The target is a putative nucleotidyltransferase from Streptococcus, or possibly one domain of it. The site is mostly helical and rich in acidic side chains, and the binder is an antibody Fv.

Target sequence: MLHHYLNTARTQMNKYLSGDKVKPKKYFYALRPILACRWIEKYHSIPPILFDDLVKELLPDEMKEHVSRLLDIKINSPEGMEIEPIKPIQDYILDNIQELDAYIQNVTEEKKEWETLNQFFLEELGHD

Starting design: VH: QVQLQQSDAELVKPGASVKISCKASGYSFPGFYIHWVKQKPEQGLEWIGYIYSLNGGTKYNEKFKGKATLTADKSSSTAYMQLNSLTSEDSAVYFCKMTSGRYWGQGTTLTVSS VL: DIVMTQSQKFMSTSLGNRVSVTCKASQNIDDRLAWFQQKPGQSPKTLIYSASFRASGVPDRFTGSGSGTDFTLTINNVQSEDLAEYFCQQYYSNPLTFGGGTKLEIK

Backbone model:
Amino acid sequence: MLHHYLNTARTQMNKYLSGDKVKPKKYFYALRPILACRWIEKYHSIPPILFDDLVKELLPDEMKEHVSRLLDIKINSPEGMEIEPIKPIQDYILDNIQELDAYIQNVTEEKKEWETLNQFFLEELGHD
Amino acid sequence: QVQLQQSDAELVKPGASVKISCKASGYSFPGFYIHWVKQKPEQGLEWIGYIYSLNGGTKYNEKFKGKATLTADKSSSTAYMQLNSLTSEDSAVYFCKMTSGRYWGQGTTLTVSS
Amino acid sequence: DIVMTQSQKFMSTSLGNRVSVTCKASQNIDDRLAWFQQKPGQSPKTLIYSASFRASGVPDRFTGSGSGTDFTLTINNVQSEDLAEYFCQQYYSNPLTFGGGTKLEIK
């Protein structure tokens, strides 16, 4: 589940958010899966459906004003309107993709190390 | 703006211990990995380990187990690296950084001298 | 441990030229490679992550390529501010390891 959400965020970033102009709604398509990853990381449970619940629980205070302004832009803009990239939100998305990739990698390595140690114990017991 | 501010340079005697700090500002500290890196003059970079303060997890390069201890204080958004039983081989510049690689501390120079 | 080898310790070039810095991993690391730039007396700065993606704010004259074991950082249209040392780093497995560095001189 983590891997799926992270890949979704990465795809949105690469496909729609890396250019000189971006559609405001595409930011939410990256932010939601990032916050879903953060929920799973913290609570090990299914993330809430409502974006507001993710934001309230997981979005850093420093980012709340930026996301609120993004919401205002989205609501008050024609569908499909492009804007210049919002650097604080770009940076937050990119930084979280990198950190969550590291988290998933480290969790996977810990699992492999446990499996190797467990197999070693089983082999020692089975041979003896 | 995310920024990593490290503590000032240290001059210490062999056998002592030192604790280097790395204060994060900007994003919430607990959700990011803080890595520590050693750089000796005219030599490469060595990864010491990381701390992930959200769950308290640490990982160390085997070379630095017993030498370095990584801790964090969520309330002050500060990571710490303690180096024990100092020798001249520990003289180096030490950096903290986030995994994203966009944020490095300014470096803390440690000089171990008799 | 995964050994990262930068066989070119020093390179010299002229403004406007194209240079390539190479990095070889001792085993497959997929695309889990970053490139750093470090100027004298400064902290390293990340240029490239995931082998080919530029970090925010990095000029497009810096490009990364490769996967598996062989990686290249290419600097097109070299500028005077590109005078620095360049390091690769793998983050495929612990311990994280760095290449030995390549110092670029600009004449």
């Amino acid at each position: 589940m983590l891997h799926h959400y992270l890949n979704t965020a990465r795809t949105q970033m690469n496909k729609y958010l890396s250019g000189d102009k971006v559609k405001p709604k595409k930011y939410f398509y990256a932010l939601r899966p990032i916050l879903a990853c953060r929920w799973i990381e913290k609570y090990h449970s299914i993330p809430p459906i409502l974006f507001d619940d993710l934001v309230k629980e997981l979005l850093p205070d420093e980012m709340k004003e930026h996301v609120s302004r993004l919401l205002d832009i989205k609501i008050n803009s024609p569908e499909g309107m492009e804007i210049e990239p919002i650097k604080p939100i770009q940076d937050y998305i990119l930084d979280n993709i990198q950190e969550l990739d590291a988290y998933i990698q480290n969790v996977t390595e810990e699992k492999k190390e446990w499996e190797t140690l467990n197999q070693f114990f089983l082999e020692e017991l089975g041979h003896d | 703006q995310v920024q990593l501010q490290q503590s000032d340079a240290e001059l210490v005697k062999p056998g002592a211990s030192v604790k280097i700090s790395c204060k994060a500002s900007g994003y919430s500290f607990p959700g990011f990995y803080i890595h520590w890196v050693k750089q000796k003059p005219e030599q490469g970079l060595e990864w010491i380990g990381y701390i992930y303060s959200l769950n308290g997890g640490t990982k160390y390069n085997e070379k630095f187990k017993g030498k370095a201890t990584l801790t964090a204080d969520k309330s002050s958004s500060t990571a710490y690296m303690q180096l024990n039983s100092l020798t001249s081989e520990d003289s180096a510049v030490y950096f903290c950084k986030m995994t994203s690689g966009r944020y490095w501390g300014q470096g803390t120079t440690l000089t171990v001298s008799s | 441990d995964i050994v990262m080898t930068q066989s070119q310790k020093f390179m010299s070039t002229s403004l406007g030229n194209r240079v390539s810095v190479t990095c070889k991993a001792s085993q497959n690391i997929d695309d889990r490679l970053a490139w750093f730039q470090q100027k004298p007396g400064q902290s390293p700065k990340t240029l490239i992550y995931s082998a080919s993606f530029r970090a925010s704010g990095v000029p497009d004259r810096f490009t990364g390529s490769g996967s598996g074991t062989d990686f290249t950082l290419t600097i097109n249209n070299v500028q005077s501010e590109d005078l620095a040392e360049y390091f690769c780093q793998q983050y495929y497995s612990n311990p994280l390891t760095f290449g030995g560095g390549t110092k670029l001189e600009i004449k």

There are no binding measurements here: every structure and outcome comes from a predictive model. H: and L: mark the antibody's heavy and light chains, each numbered sequentially, while unprefixed residues belong to the target. Each round is compared with the template, the best design up to that point.

## Round 1: H:Tyr52Phe/L:Tyr92Ser

H:Tyr52 hydrogen-bonds to Glu41 and lies against Glu41 and Tyr103, while the L:Tyr92 backbone bonds to Gln105. What follows from H:Tyr52Phe/L:Tyr92Ser?

Prediction: The pair ranks about level with the template and is not kept. Phenylalanine gives up the hydrogen bond but retains the packing, and serine preserves the backbone bond. Neither the heavy-chain hydroxyl nor the light-chain ring seems essential.

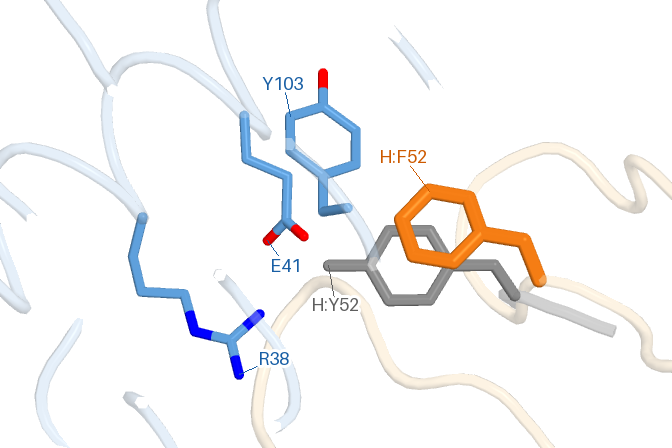
H:Tyr52Phe beside Arg38, Glu41 and Tyr103, with the old side chain gray, the new one orange and target residues blue. The close-ups each come from a single predicted structure, whose polar contacts are dashed; the text follows the consensus of the predictions, so the two can differ.

## Round 2: H:Tyr52Arg

How does H:Tyr52Arg, a positive charge in place of that same ring, fare against Glu41 and Tyr103?

Prediction: The ranking hardly moves, so tyrosine stays. Arginine keeps the packing and forms a salt bridge with Glu41, but also approaches the positive Arg38. Attraction and repulsion may cancel.

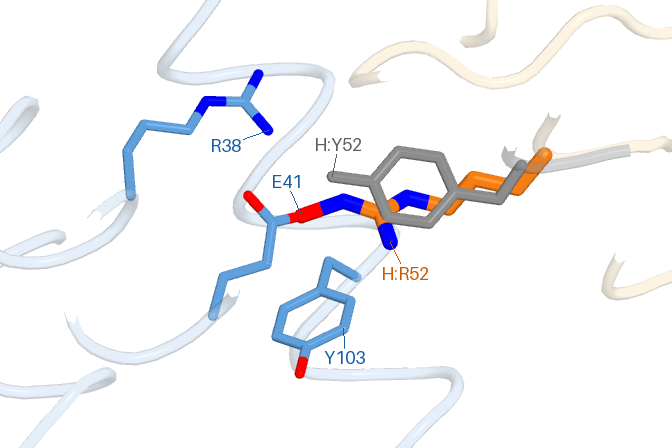
H:Tyr52Arg with Arg38, Glu41 and Tyr103.

## Round 3: H:Tyr33Lys/H:Arg102Glu

H:Tyr33 rests on Ala102 and Tyr103, hydrogen-bonds to Asn106 and reaches Glu99 through its backbone. H:Arg102, near Lys87, forms salt bridges with Asp91 and Asp95. What does H:Tyr33Lys/H:Arg102Glu do?

Prediction: It ranks far worse and is dropped. No reliable pose emerges. Losing the ring and putting a negative charge beside aspartates are both plausible causes, which this round cannot separate.

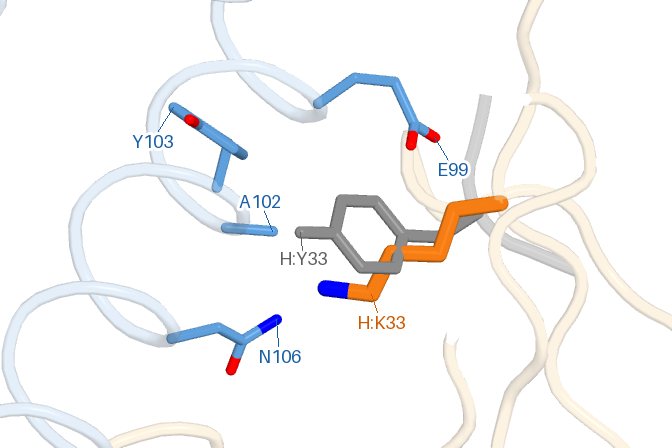
H:Tyr33Lys laid onto the earlier pose, with Glu99, Ala102, Tyr103 and Asn106.

## Round 4: L:Arg32Ala

L:Arg32 makes a salt bridge with Asp101. What is the effect of shortening it with L:Arg32Ala?

Prediction: This substitution is predicted to impair binding severely, and arginine stays. The antibody can no longer be placed with confidence, suggesting that the charge pair anchors the light chain.

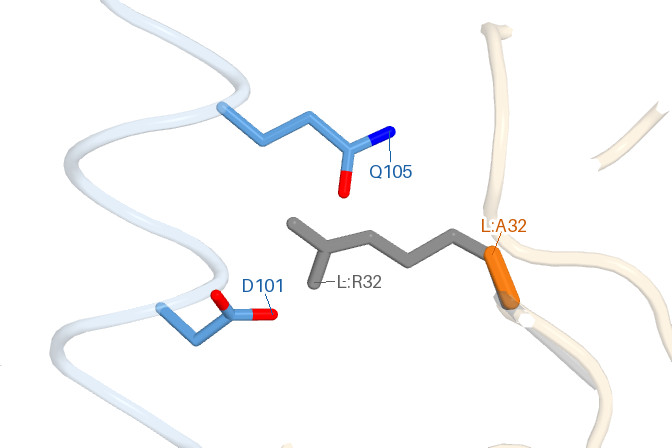
L:Arg32Ala laid onto the earlier pose, with Asp101 and Gln105.

## Round 5: H:Phe32Ile

H:Phe32 leans on Glu99. How does the branched, nonaromatic side chain of H:Phe32Ile compare?

Prediction: The change is computed to be neutral and is set aside. Isoleucine leans on Glu99 too, so nonpolar bulk may be enough here.

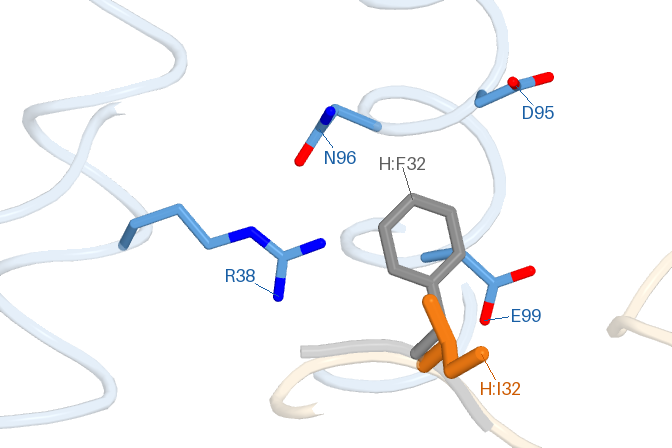
H:Phe32Ile with Arg38, Asp95, Asn96 and Glu99.

## Round 6: H:Tyr27Ile/H:Tyr33Thr

H:Tyr27 sits against Tyr92, and H:Tyr33 spans Glu99, Ala102, Tyr103 and Asn106. What happens with H:Tyr27Ile/H:Tyr33Thr?

Prediction: The variant ranks worse, leaving the template unchanged. Isoleucine finds no lasting contact, and threonine keeps only the backbone bond to Glu99. H:Phe29 now meets Arg38, but H:Tyr50 stops packing against Asn106. The smaller side chains probably cover too little surface, though the cost cannot be divided between them.

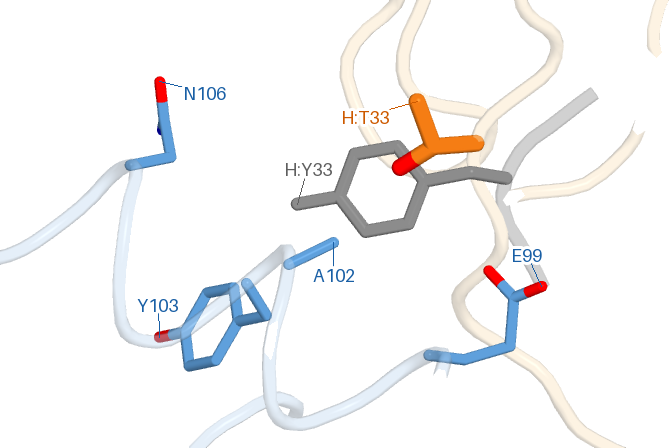
H:Tyr33Thr with Glu99, Ala102, Tyr103 and Asn106.

## Round 7: H:Gly31Arg/H:Tyr52Leu

The H:Gly31 backbone hydrogen-bonds to Arg38, and H:Tyr52 contacts Glu41 and Tyr103. Where does H:Gly31Arg/H:Tyr52Leu rank?

Prediction: It ranks far worse and is discarded. The pose is too uncertain to read. A bulky positive side chain could crowd and repel Arg38, but the leucine may also contribute.

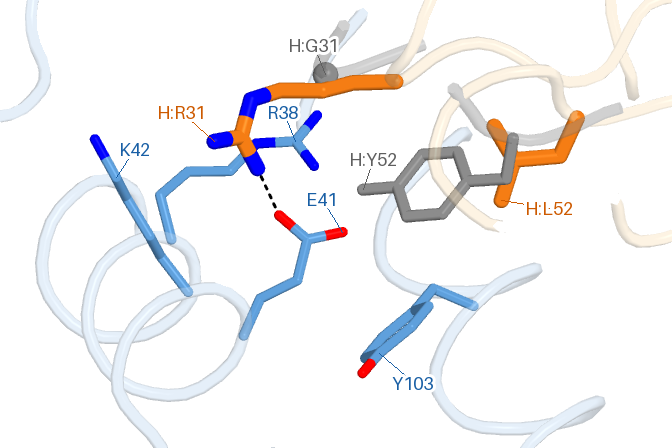
H:Gly31Arg/H:Tyr52Leu with Arg38, Glu41, Lys42 and Tyr103.

## Round 8: L:Ser56Asn

L:Ser56 hydrogen-bonds to Lys87 and Asp91. Does L:Ser56Asn shift the ranking?

Prediction: There is no appreciable shift, and serine remains. Asparagine holds Asp91 but releases Lys87, so that bond appears to matter little.

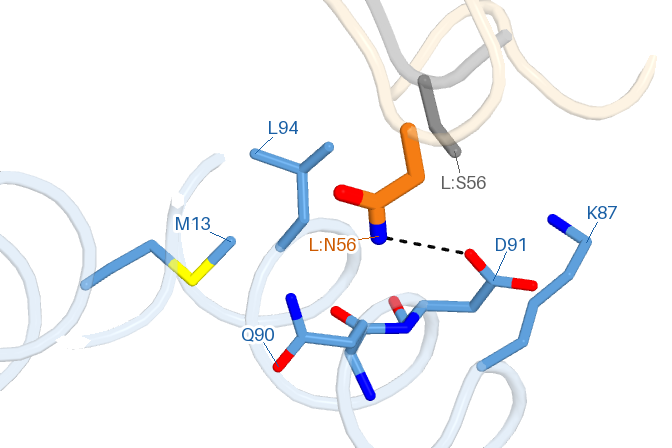
L:Ser56Asn with Met13, Lys87, Gln90, Asp91 and Leu94.

## Round 9: L:Phe53Trp

L:Phe53 only grazes Asn14. What comes of the larger ring in L:Phe53Trp?

Prediction: It ranks about the same and is not adopted. Tryptophan settles against Met13, Asn14 and Leu94 and hydrogen-bonds to Asn14. Elsewhere, H:Ser28 bonds to Glu62 and L:Tyr91 to Gln98. Why these additions bring no gain is unclear.

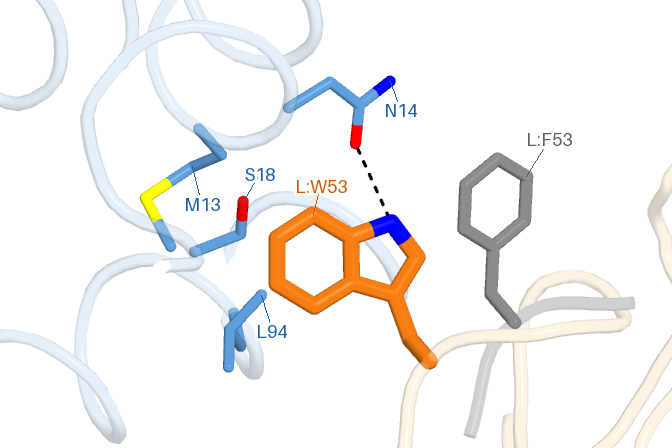
L:Phe53Trp with Met13, Asn14, Ser18 and Leu94.

## Round 10: H:Gly31Arg/H:Ser100Lys

H:Gly31 bonds to Arg38 through its backbone, and H:Ser100 nestles against Gln98. How are the added charges of H:Gly31Arg/H:Ser100Lys received?

Prediction: They are computed to be strongly unfavorable and are not kept. No dependable pose results. H:Gly31Arg is shared with round 7, making it a suspect, although it is not tested alone.

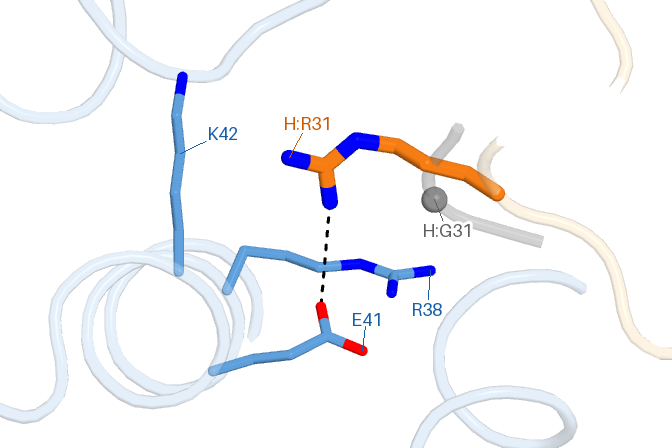
H:Gly31Arg with Arg38, Glu41 and Lys42.

## Round 11: H:Arg102Trp

H:Arg102 pairs with Asp91 and Asp95, close to the like-charged Lys87. What does the uncharged ring of H:Arg102Trp do there?

Prediction: The design ranks worse, so arginine is retained. Tryptophan merely brushes Asp91, Asp95 and Gln98. The salt bridges seem to outweigh any repulsion from Lys87, which also fits the result with glutamate in round 3.

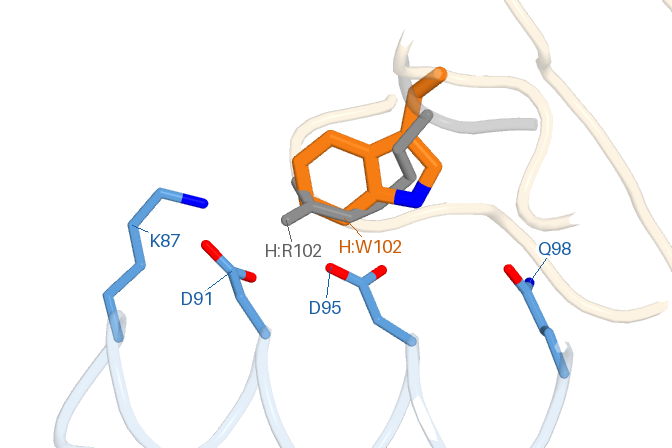
H:Arg102Trp with Lys87, Asp91, Asp95 and Gln98.

## Round 12: H:Thr99Lys

H:Thr99 hydrogen-bonds to Glu99 through both backbone and side chain. How does H:Thr99Lys fare beside this acid?

Prediction: Lysine is predicted to impair binding and is dropped. Its contacts cannot be read because the pose is uncertain. It may be too long for a spot where the backbone already meets the target.

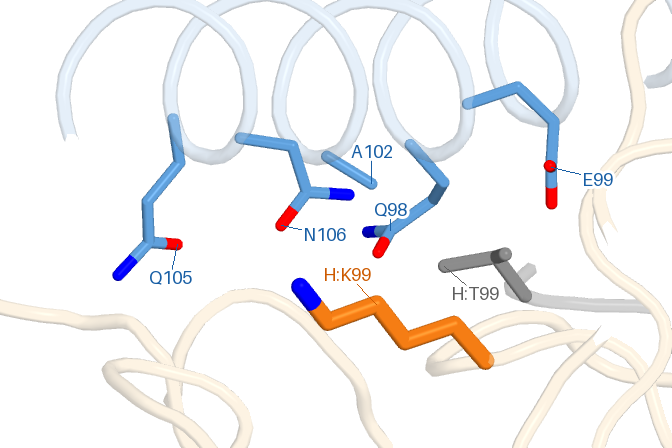
H:Thr99Lys with Gln98, Glu99, Ala102, Gln105 and Asn106.

## Round 13: H:Leu54Arg

H:Leu54 lies against Glu41. How does H:Leu54Arg fare beside this acid?

Prediction: Arginine is predicted to improve binding and enters the template. It forms a salt bridge with Glu41 and packs along Glu41 and Lys42, while H:Tyr27 gains contact with Pro60. Arg38 and Lys42 are close, but the attraction apparently prevails. Unlike in round 2, no existing polar bond to Glu41 is traded away.

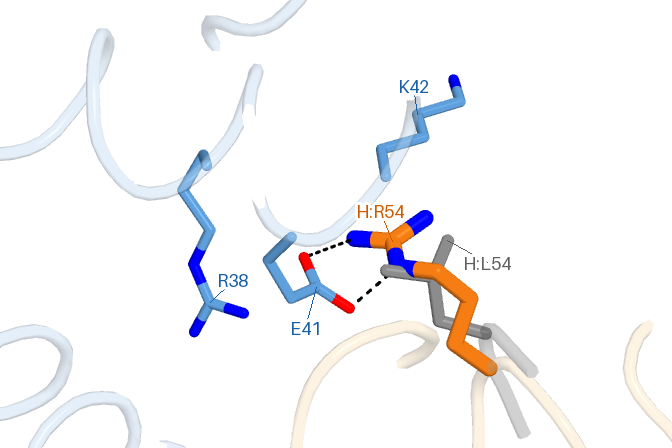
H:Leu54Arg with Arg38, Glu41 and Lys42.

## Round 14: H:Gly57Ser/L:Phe53Trp

In the current template, neither H:Gly57 nor L:Phe53 touches the target consistently. What does H:Gly57Ser/L:Phe53Trp change?

Prediction: The pair ranks better, and both substitutions carry forward. Serine hydrogen-bonds to Glu110. Tryptophan covers Met13, Asn14, Ser18 and Leu94 and bonds to Asn14, while Lys87 loses its bond to L:Ser56 and is no longer close to H:Arg102. Tryptophan alone was neutral on the earlier template, which points toward serine or the combination without settling the matter.

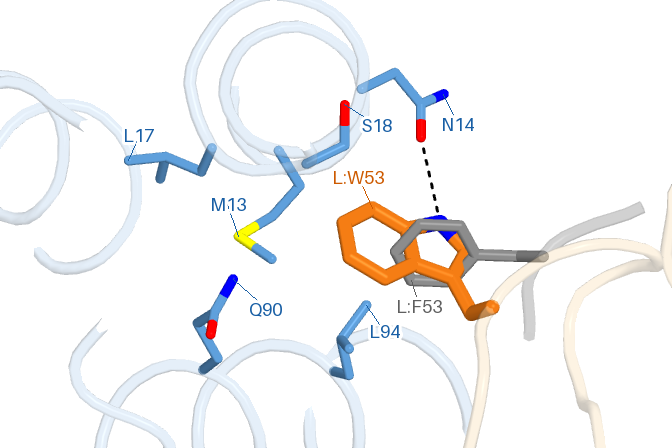
L:Phe53Trp with Met13, Asn14, Leu17, Ser18, Gln90 and Leu94.

## Round 15: H:Met98His/H:Gly101Pro

In CDR-H3, H:Met98 only skims Glu99, and H:Gly101 has no regular partner. What is the result of H:Met98His/H:Gly101Pro?

Prediction: The change is computed to be favorable and becomes the template. Histidine still just skims Glu99, while proline packs against Gln98. H:Ser100 leaves Gln98 to bond with Asp95 and, through its backbone, Glu99. Side-chain bonds from H:Thr99 to Glu99 and H:Tyr50 to Asn106 disappear. Proline may stiffen the loop in a useful shape, but neither substitution is isolated.

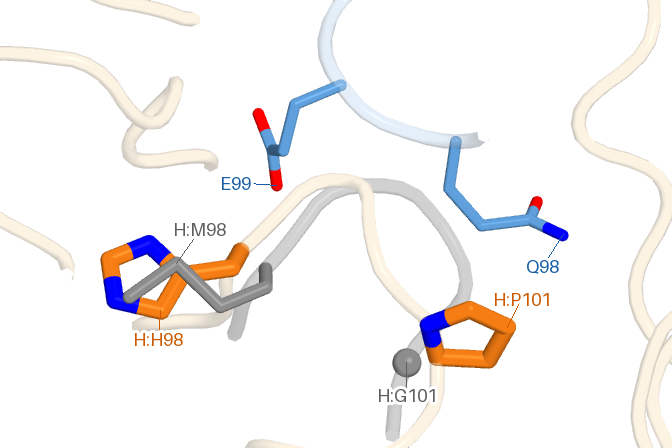
H:Met98His/H:Gly101Pro with Gln98 and Glu99.

## Round 16: H:Tyr27Met/H:Gly31Met

H:Tyr27 now touches Pro60, Glu62, Met63 and Tyr92, bonding to Asp95 and, by its backbone, Glu62. H:Gly31 still bonds to Arg38. How does H:Tyr27Met/H:Gly31Met compare?

Prediction: It ranks far worse and is not carried forward. H:Met27 keeps only Glu62. H:Met31 loses Arg38 and lies against Asp95 and Glu99, which H:Phe32 no longer touches. Losing the ring, displacing the loop, or both could be responsible. Because methionine is uncharged, size may be a concern at position 31 as well as charge.

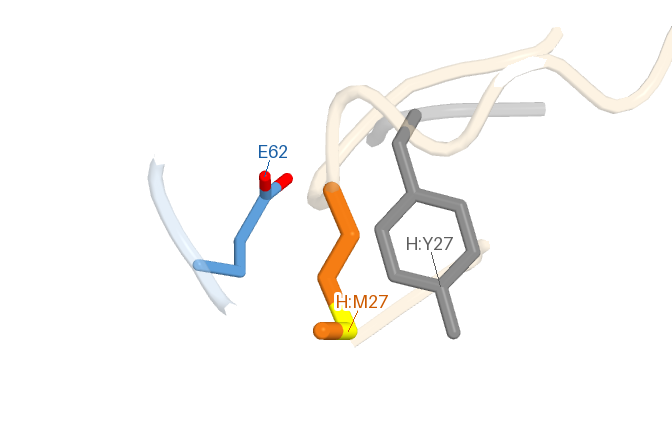
H:Tyr27Met beside Glu62, with the old binder laid onto the new pose.

## The resulting design

The best design overall is the round 15 template, carrying H:Leu54Arg/H:Gly57Ser/H:Met98His/H:Gly101Pro/L:Phe53Trp. It ranks far better than the start, and its interface is predicted with confidence.

Final design: VH: QVQLQQSDAELVKPGASVKISCKASGYSFPGFYIHWVKQKPEQGLEWIGYIYSRNGSTKYNEKFKGKATLTADKSSSTAYMQLNSLTSEDSAVYFCKHTSPRYWGQGTTLTVSS VL: DIVMTQSQKFMSTSLGNRVSVTCKASQNIDDRLAWFQQKPGQSPKTLIYSASWRASGVPDRFTGSGSGTDFTLTINNVQSEDLAEYFCQQYYSNPLTFGGGTKLEIK

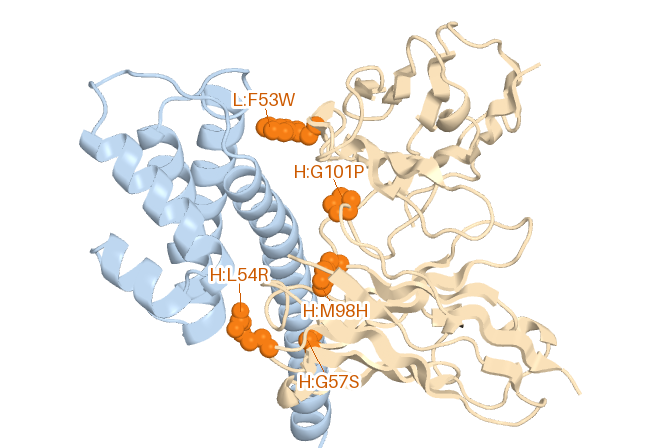
The whole final complex, with the target pale blue, the binder pale orange and side chains that differ from the start as orange spheres.

## What this target wants

The predictions favor arginines facing the target's acids: L:Arg32 at Asp101, H:Arg102 at Asp91 and Asp95, and H:Arg54 at Glu41. Each is supported by a single substitution, as is the short, polar H:Thr99 beside Glu99.

Evidence from paired substitutions is less direct. It favors broad rings at H:Tyr27, against Pro60, Met63 and Tyr92, and at H:Tyr33, against Ala102, Tyr103 and Asn106. It also supports H:Gly31 beside Arg38, a small hydrogen-bonding H:Ser57 at Glu110 together with L:Trp53 over Met13 and Leu94, and H:Pro101 at Gln98 together with H:His98. H:Phe32, H:Tyr52, L:Ser56 and L:Tyr92 tolerate some variation.

The predictions argue against removing the arginines, replacing the CDR-H1 tyrosines, or putting long side chains at heavy-chain positions 31, 99 and possibly 100. Even on this acidic surface, added positive charge appears to help only where it has room and a partner within reach.